The target was a Nudix hydrolase domain-containing protein from Bacteria candidate phyla, possibly a single domain of it. Its binding site spanned strands, adjoining loops and part of a helix, and the binder was a nanobody (VHH).

Target sequence: MEIMNTTILIIGVVKKDNQVLLRKKLPGAGPYKELWYLFGGKIELEKEAPEEIIQKTIKEQAGIDVKMTQRFGWDTEIKPNEQGVETFYLYLDTLCEYISGELKPGPGIFYLEWADIEKLREYKLNPPSKKLFRRIGYLKD

Starting nanobody: QVQLQESGGGLVQPGGSLRLSCAASGSVSSILAMGWYRQPPGKQREWVATIFKTGRILYADSVKGRFAISRDNAKNTVYLQMNDLKPEDTAVYYCNALLRRGESWGQGTQVTVSS

Predicted complex (target, then binder):
């Protein structure tokens, strides 16, 4: 019996006052979807602590300094990865509070935007992010 | 609402050049970025280039160095200068406007690269 491919991601909800930071990825081949995403870093054995991973990822992708201050829990998903391999995803969801810096889109970033929490329904969010925002009370239908 | 009208497509020989234009009208102040996508025969639509309101420009790897995107703010018009065209550049080219919620598309203009 083969072990299913597994990816563990630490997810950062980047918060500044009454706003959260969203990103769009570079457009891909095939059916394009213009979804908004949160930030995620891959957790690998014998690497940095999860809080260091997400803080570094946000610095690289958005150019800002943040501190991970809370854990929102976890969620899971099974879906194909970029190579089409069925993959179990574990999302470790966190709050990352803004410290300093100006937005500077990094590699793989199409666009960055501070979104008012009260206006999150105006954004076409990817499903895991939408589910997280509902769970923590930032998005109400 | 934002409306987009493309022009400038046509038939060209390999190695040739074309300039596409896309004029935006309507709620143009709501536009975050404008760009180009293309749909080759029998394939899915793929991204080509984008110019953002801030002036930042991005290109797909397949066209980098051959295509140049630019903007005339007075005319609310974006251009795609396509140089050193190859048969694989044959496609319907679509103008796209990125909005905070969703996007707007033009109807497309045919570019055919054939000897």
């Amino acid at each position: 019996m083969e072990i299913m491919n597994t990816t563990i991601l630490i997810i950062g909800v980047v918060k500044k006052d009454n706003q959260v930071l969203l990103r769009k990825k570079l457009p891909g081949a095939g059916p394009y979807k213009e979804l908004w995403y949160l930030f995620g870093g891959k957790i690998e054995l014998e690497k940095e602590a999860p809080e260091e991973i997400i803080q570094k990822t946000i610095k690289e992708q958005a150019g800002i300094d943040v501190k991970m201050t809370q854990r929102f829990g976890w969620d899971t998903e099974i879906k194909p990865n970029e190579q089409g391999v069925e993959t179990f995803y574990l999302y470790l969801d966190t709050l990352c509070e803004y410290i300093s810096g100006e937005l500077k889109p990094g590699p793989g970033i199409f666009y960055l935007e501070w979104a008012d929490i009260e206006k999150l329904r105006e954004y076409k969010l990817n499903p895991p992010s939408k589910k997280l925002f509902r769970r923590i009370g930032y998005l109400k239908d | 609402q934002v409306q987009l009208q493309e022009s400038g497509g046509g038939l060209v020989q390999p190695g040739g050049s074309l300039r596409l234009s896309c004029a935006a009208s309507g709620s143009v102040s709501s536009i975050l970025a404008m760009g180009w996508y293309r749909q080759p025969p029998g394939k899915q639509r793929e991204w080509v280039a984008t110019i953002f309101k801030t002036g930042r420009i991005l290109y797909a790897d397949s066209v980098k160095g051959r295509f140049a995107i630019s903007r005339d703010n007075a005319k609310n018009t974006v251009y795609l200068q396509m140089n050193d065209l190859k048969p694989e550049d044959t496609a319907v080219y679509y103008c796209n406007a990125l909005l905070r919620r969703g996007e707007s598309w033009g109807q497309g203009t045919q570019v055919t690269v054939s000897s």

Residues are numbered sequentially along each chain. Initially, nanobody Trp47, Thr50, Phe52 and Leu58 clustered around target Phe110, while CDR3 reached target Lys24, Glu34, Trp36, Glu113, Glu122 and Tyr123. All structures and binding effects were computed, and none was tested experimentally. Each mutant was compared with its parent, the best design at that point.

## Arg101Ala

The Arg101Ala mutant was a stronger predicted hit than the starting design and became the parent. In CDR3, arginine had rested against target Glu122, whereas alanine only grazed Glu122 and Lys124. Neighboring Arg100 gained a salt bridge to target Glu122 and a backbone hydrogen bond to Lys124, and binder Leu32 reached target Trp36, suggesting a better-seated loop.

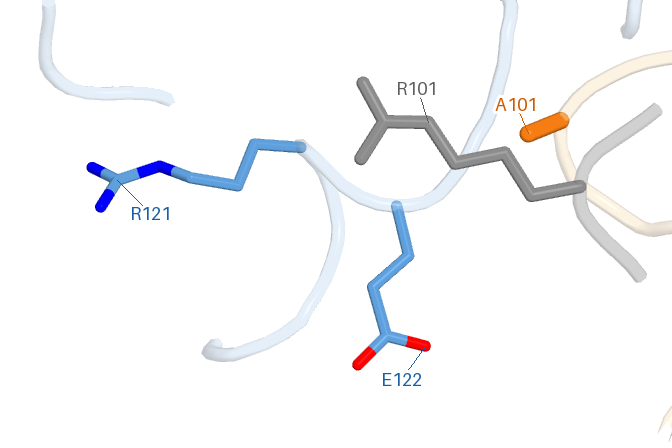
Arg101Ala near target Arg121 and Glu122, with the old side chain gray, the new one orange and target residues blue. The close-ups each come from a single predicted structure, whose polar contacts are dashed; only those that persist from model to model count as bonds in the text.

## Arg56Tyr

With Arg56Tyr, the binder was expected to bind far less avidly. The CDR2 arginine had contacted target Pro105 and hydrogen-bonded to the backbone of Ile109 and Phe110. The mutant could not be placed reliably, so loss of those bonds was only a possible explanation.

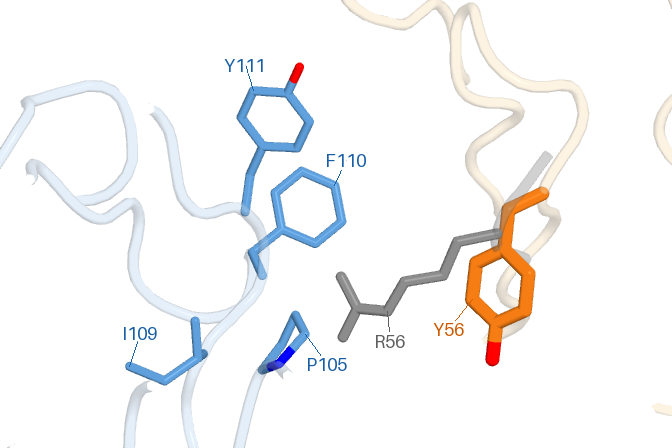
Arg56Tyr near target Pro105, Ile109, Phe110 and Tyr111.

## Ala101Phe

When Ala101Phe was tried, modeled binding held about steady, and alanine was retained. Phenylalanine lay against target Glu122 and Tyr123, but binder Arg100 lost its bonds to target Trp36 and Glu122. The gains and losses may have canceled out.

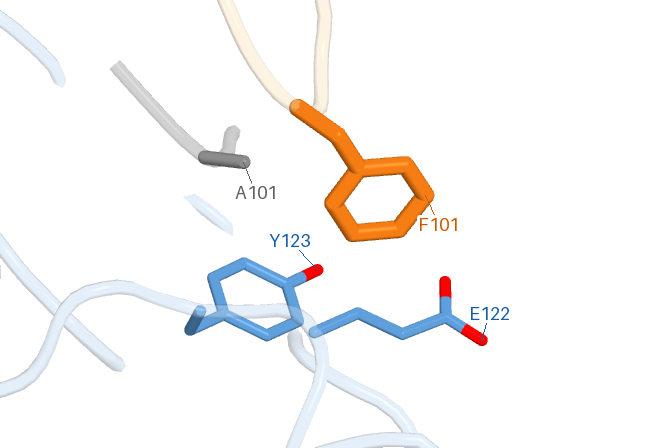
Ala101Phe near target Glu122 and Tyr123.

## Arg100Tyr

Predicted affinity for the Arg100Tyr mutant fell sharply. The CDR3 arginine had formed salt bridges with target Glu113 and Glu122, a hydrogen bond with Tyr123 and, through its backbone, bonds with Trp36 and Lys124. Tyrosine merely brushed Glu113 and Tyr123, its neutral ring apparently unable to sustain this network.

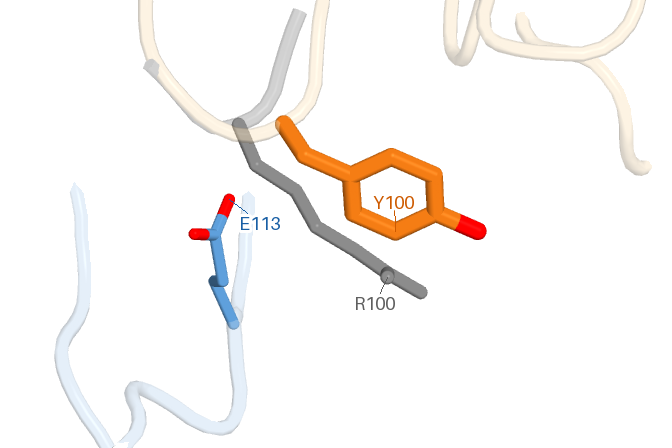
Arg100Tyr near target Glu113, with the parent overlaid on the new pose.

## Leu32Ser

Leu32Ser made the binder inferior to the parent in predicted binding. The CDR1 leucine had touched target Trp36 and Tyr111; serine hydrogen-bonded to Tyr111 but no longer reached Trp36. Binder Arg100 also lost its bonds to target Glu113 and Lys124, so the hydrophobic leucine may have helped support CDR3.

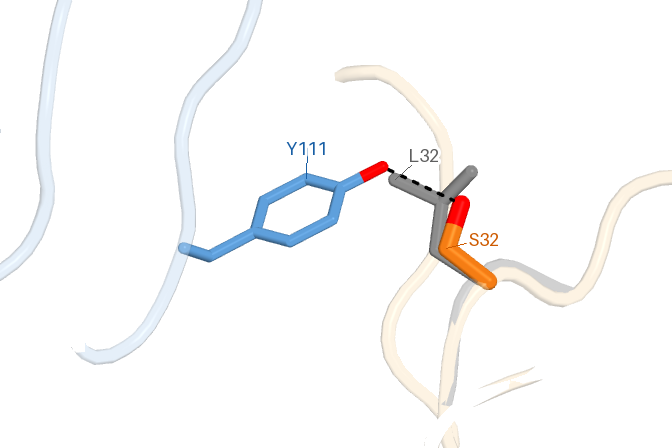
Leu32Ser near target Tyr111, with the parent overlaid on the new pose.

## Glu103Asp

The binder with Glu103Asp was a stronger predicted hit and became the parent. Both acidic CDR3 side chains lay near the like charge of target Glu34, but the shorter aspartate also formed a salt bridge with target Lys24. That pairing probably outweighed the loss of the bridge between binder Arg100 and target Glu122.

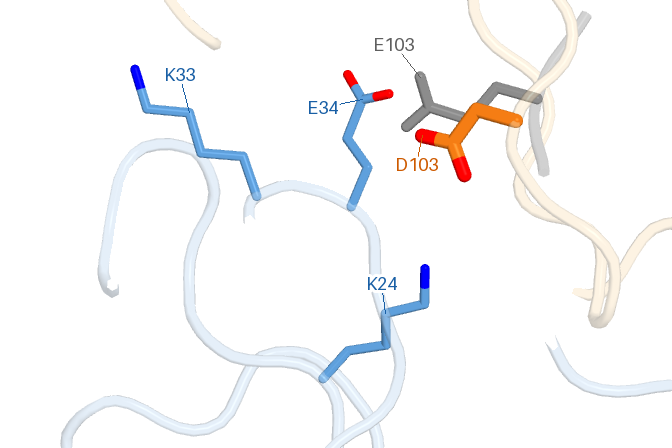
Glu103Asp near target Lys24, Lys33 and Glu34.

## Leu98Ala

With Leu98Ala, the nanobody was predicted to bind much less avidly. The CDR3 leucine had leaned on target Lys24 and Tyr111, while alanine scarcely reached Lys24. Binder Trp47 and Arg56 also lost contact with target Phe110 and Pro105, respectively, suggesting that the missing bulk loosened the wider interface.

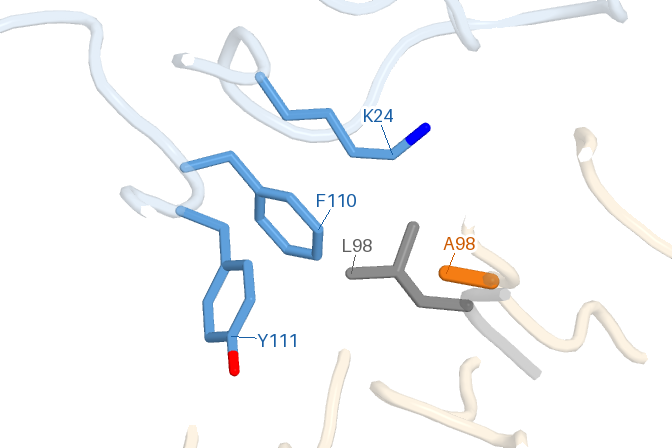
Leu98Ala near target Lys24, Phe110 and Tyr111.

## Arg100Trp

Arg100Trp was tried, and computed binding dropped steeply. Tryptophan lay against target Glu113 but reproduced neither arginine's salt bridge to it nor the hydrogen bonds to Trp36, Tyr123 and Lys124. Aromatic bulk again seemed a poor substitute for a flexible, positively charged side chain.

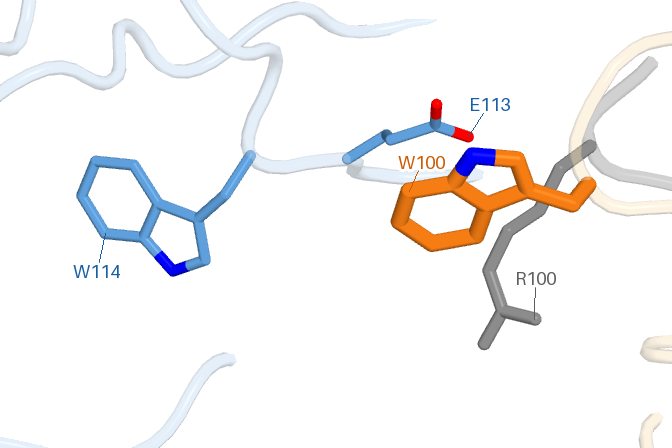
Arg100Trp near target Glu113 and Trp114, with the parent overlaid on the new pose.

## Arg56Leu

Predicted affinity for the Arg56Leu mutant went down greatly. Arginine had touched target Pro105 and bonded to the Phe110 backbone, whereas leucine made no persistent contact. The position appeared to need both reach and a suitably placed hydrogen-bond donor.

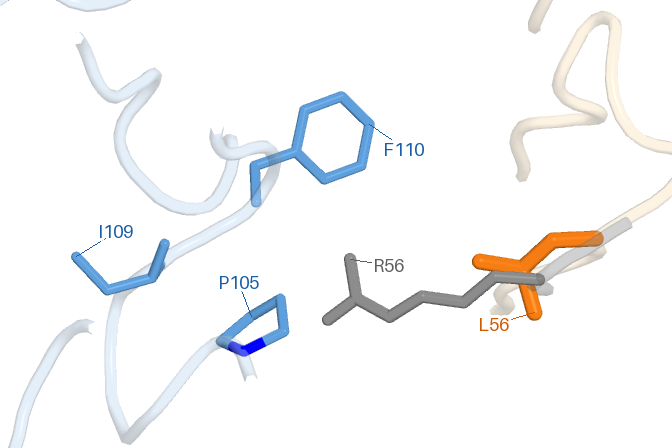
Arg56Leu near target Pro105, Ile109 and Phe110.

## Phe52Asn

In modeled binding, Phe52Asn left the binder far inferior to the parent. The CDR2 phenylalanine had nestled against target Phe110 and Tyr111, which asparagine only skimmed, and binder Trp47 lost its contact with target Phe110. A small polar group presumably covered these aromatic rings poorly.

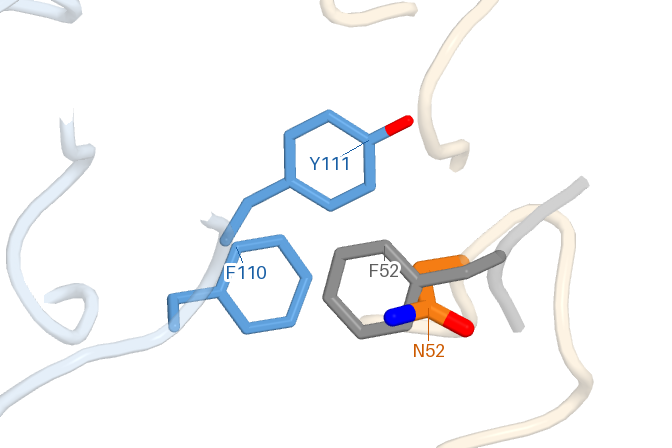
Phe52Asn near target Phe110 and Tyr111.

## Phe52Ile

The Phe52Ile mutant was a much weaker predicted hit than the parent. Isoleucine still met target Phe110 and Tyr111, but binder Trp47, Arg56 and Leu98 lost contacts with target Phe110, Pro105 and Tyr111, respectively. Hydrophobicity alone seemed insufficient, and the flat ring may have organized the surrounding packing.

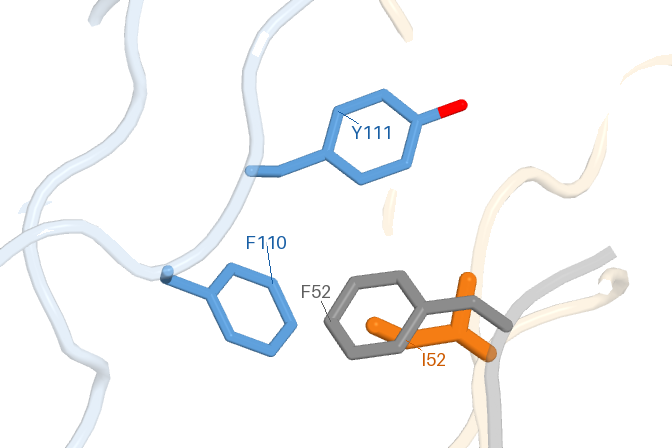
Phe52Ile near target Phe110 and Tyr111.

## Arg100Val

With Arg100Val, the binder was expected to bind less avidly. Valine kept the backbone bond to target Trp36 and contact with Tyr123, but lost the Glu113 salt bridge and the hydrogen bonds to Tyr123 and Lys124. This partial retention may explain why it cost less than either aromatic replacement.

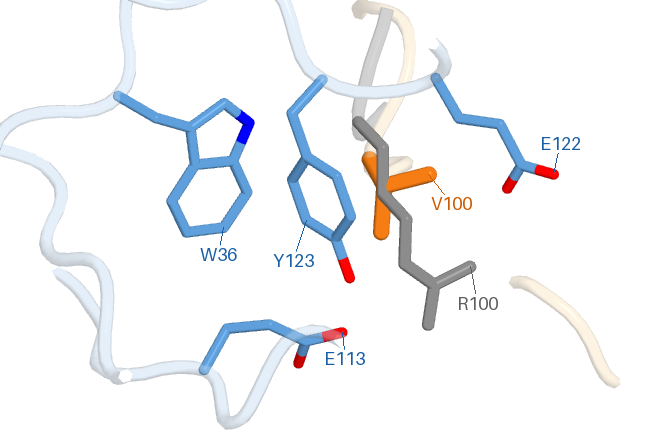
Arg100Val near target Trp36, Glu113, Glu122 and Tyr123.

## Asp103Arg

When Asp103Arg was tried, modeled binding fell sharply. The charge reversal exchanged a salt bridge with target Lys24 for one with Glu34, and binder Leu98 lost contact with target Tyr111. Repulsion from Lys24 may have contributed, but the contacts did not explain so large a drop.

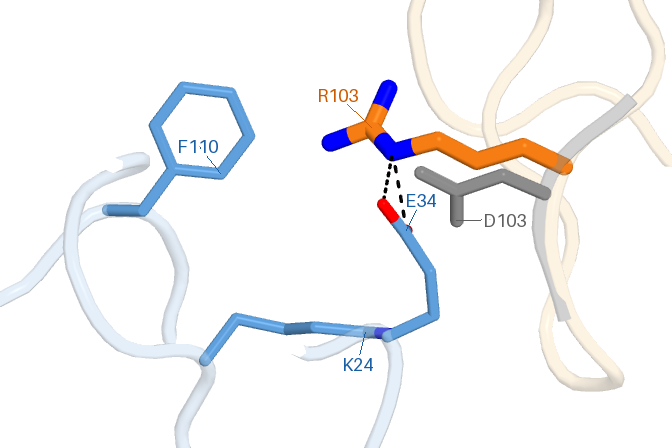
Asp103Arg near target Lys24, Glu34 and Phe110.

## Phe52Tyr

Predicted affinity for the Phe52Tyr mutant declined steeply. Tyrosine stayed against target Tyr111 but hydrogen-bonded to the Phe110 backbone instead of packing against that residue. Binder Arg56 lost its own bond to the same backbone, suggesting that the added hydroxyl displaced it.

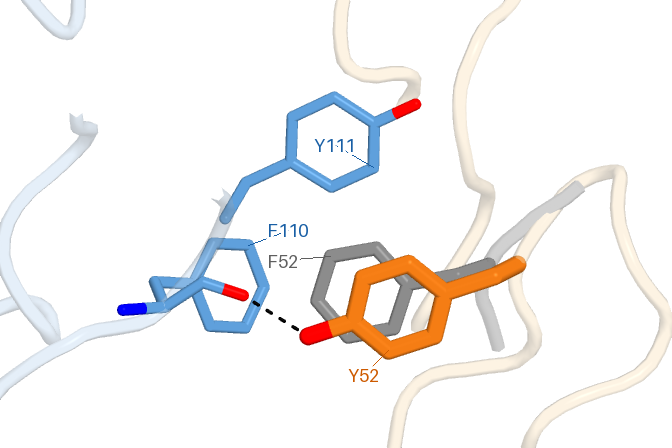
Phe52Tyr near target Phe110 and Tyr111.

## Leu98Met

Leu98Met made the binder superior to the parent in predicted binding and was carried forward. Methionine preserved leucine's contacts with target Lys24 and Tyr111 and added Phe110, with no losses elsewhere. Its longer, flexible side chain probably allowed it to meet both rings at once.

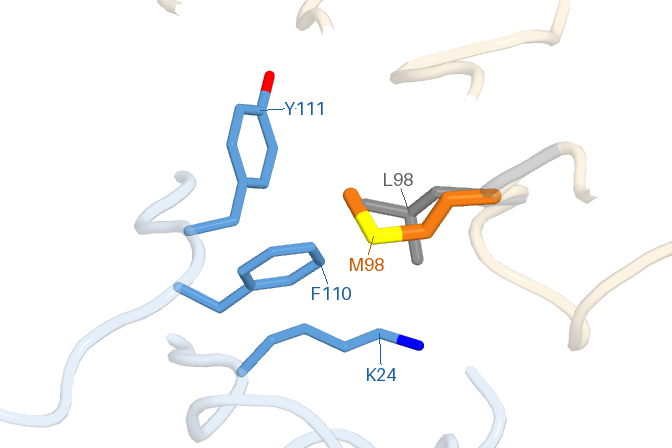
Leu98Met near target Lys24, Phe110 and Tyr111.

## Gly102Trp

The binder with Gly102Trp was a weaker predicted hit than the parent. The CDR3 glycine had lightly touched target Lys124, and tryptophan only grazed target Glu34, while binder Tyr37 lost contact with target Pro27. The large ring added little and may have restricted the loop.

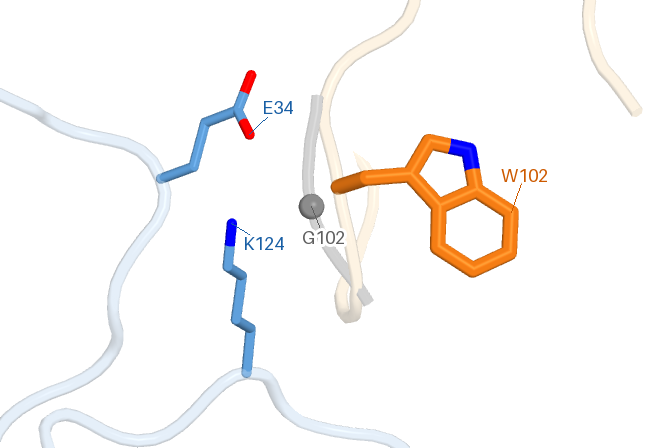
Gly102Trp near target Glu34 and Lys124.

## Ala101Pro

With Ala101Pro, the nanobody was predicted to bind far less avidly. Alanine had shared a main-chain hydrogen bond with target Glu122, whereas proline had no stable contact, and binder Leu32 and Arg100 both disengaged from target Trp36. Proline lacks an amide hydrogen and constrains the backbone, either of which could have disrupted CDR3.

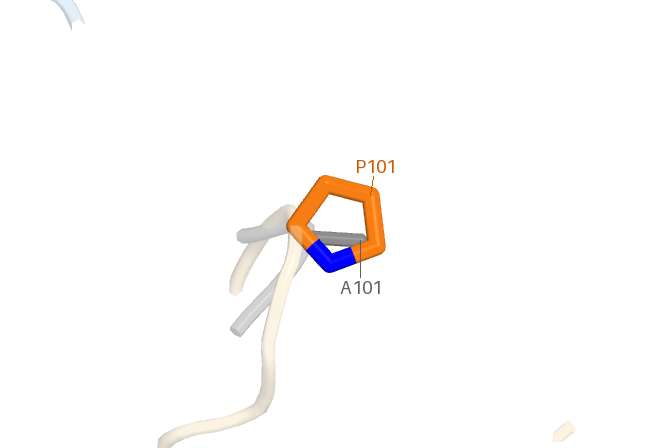
Ala101Pro with the parent overlaid on the new pose and no target residue near enough to draw.

## Final design and interface requirements

The best design combined Leu98Met/Arg101Ala/Glu103Asp. It was predicted to bind far better than the starting nanobody, with a confidently modeled interface.

Final sequence: QVQLQESGGGLVQPGGSLRLSCAASGSVSSILAMGWYRQPPGKQREWVATIFKTGRILYADSVKGRFAISRDNAKNTVYLQMNDLKPEDTAVYYCNAMLRAGDSWGQGTQVTVSS

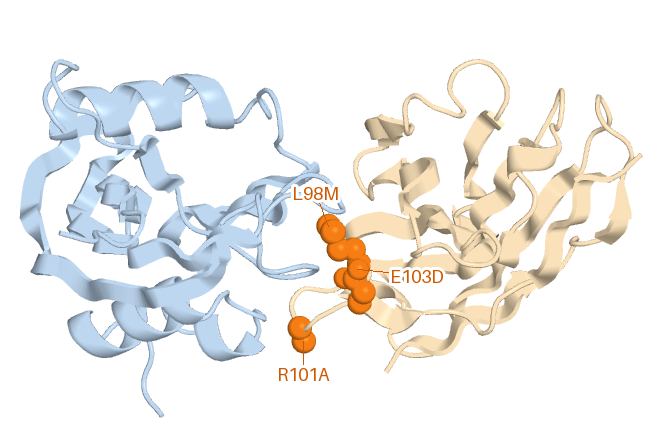
The final complex, with the target pale blue, the binder pale orange and the Leu98Met/Arg101Ala/Glu103Asp side chains as orange spheres.

The predictions favored close hydrophobic coverage of target Phe110 and Tyr111, provided by phenylalanine at binder position 52 and methionine at 98, with leucine at 32 spanning target Tyr111 and Trp36. Binder Trp47, Thr50 and Leu58 also lined this patch but were not varied. Around it, the models preferred three charged binder residues: Arg56 for the target Phe110 backbone, Arg100 for target Glu113 and Tyr123, and Asp103 for target Lys24. Binder position 101 accepted alanine or phenylalanine, so its backbone seemed to matter more than its size.

The predictions disfavored replacing binder Arg56 or Arg100 with uncharged residues, shrinking the side chains at 32 or 98, and making even conservative changes to Phe52. Within CDR3, they also argued against arginine or proline at 101, tryptophan at 102 and arginine at 103.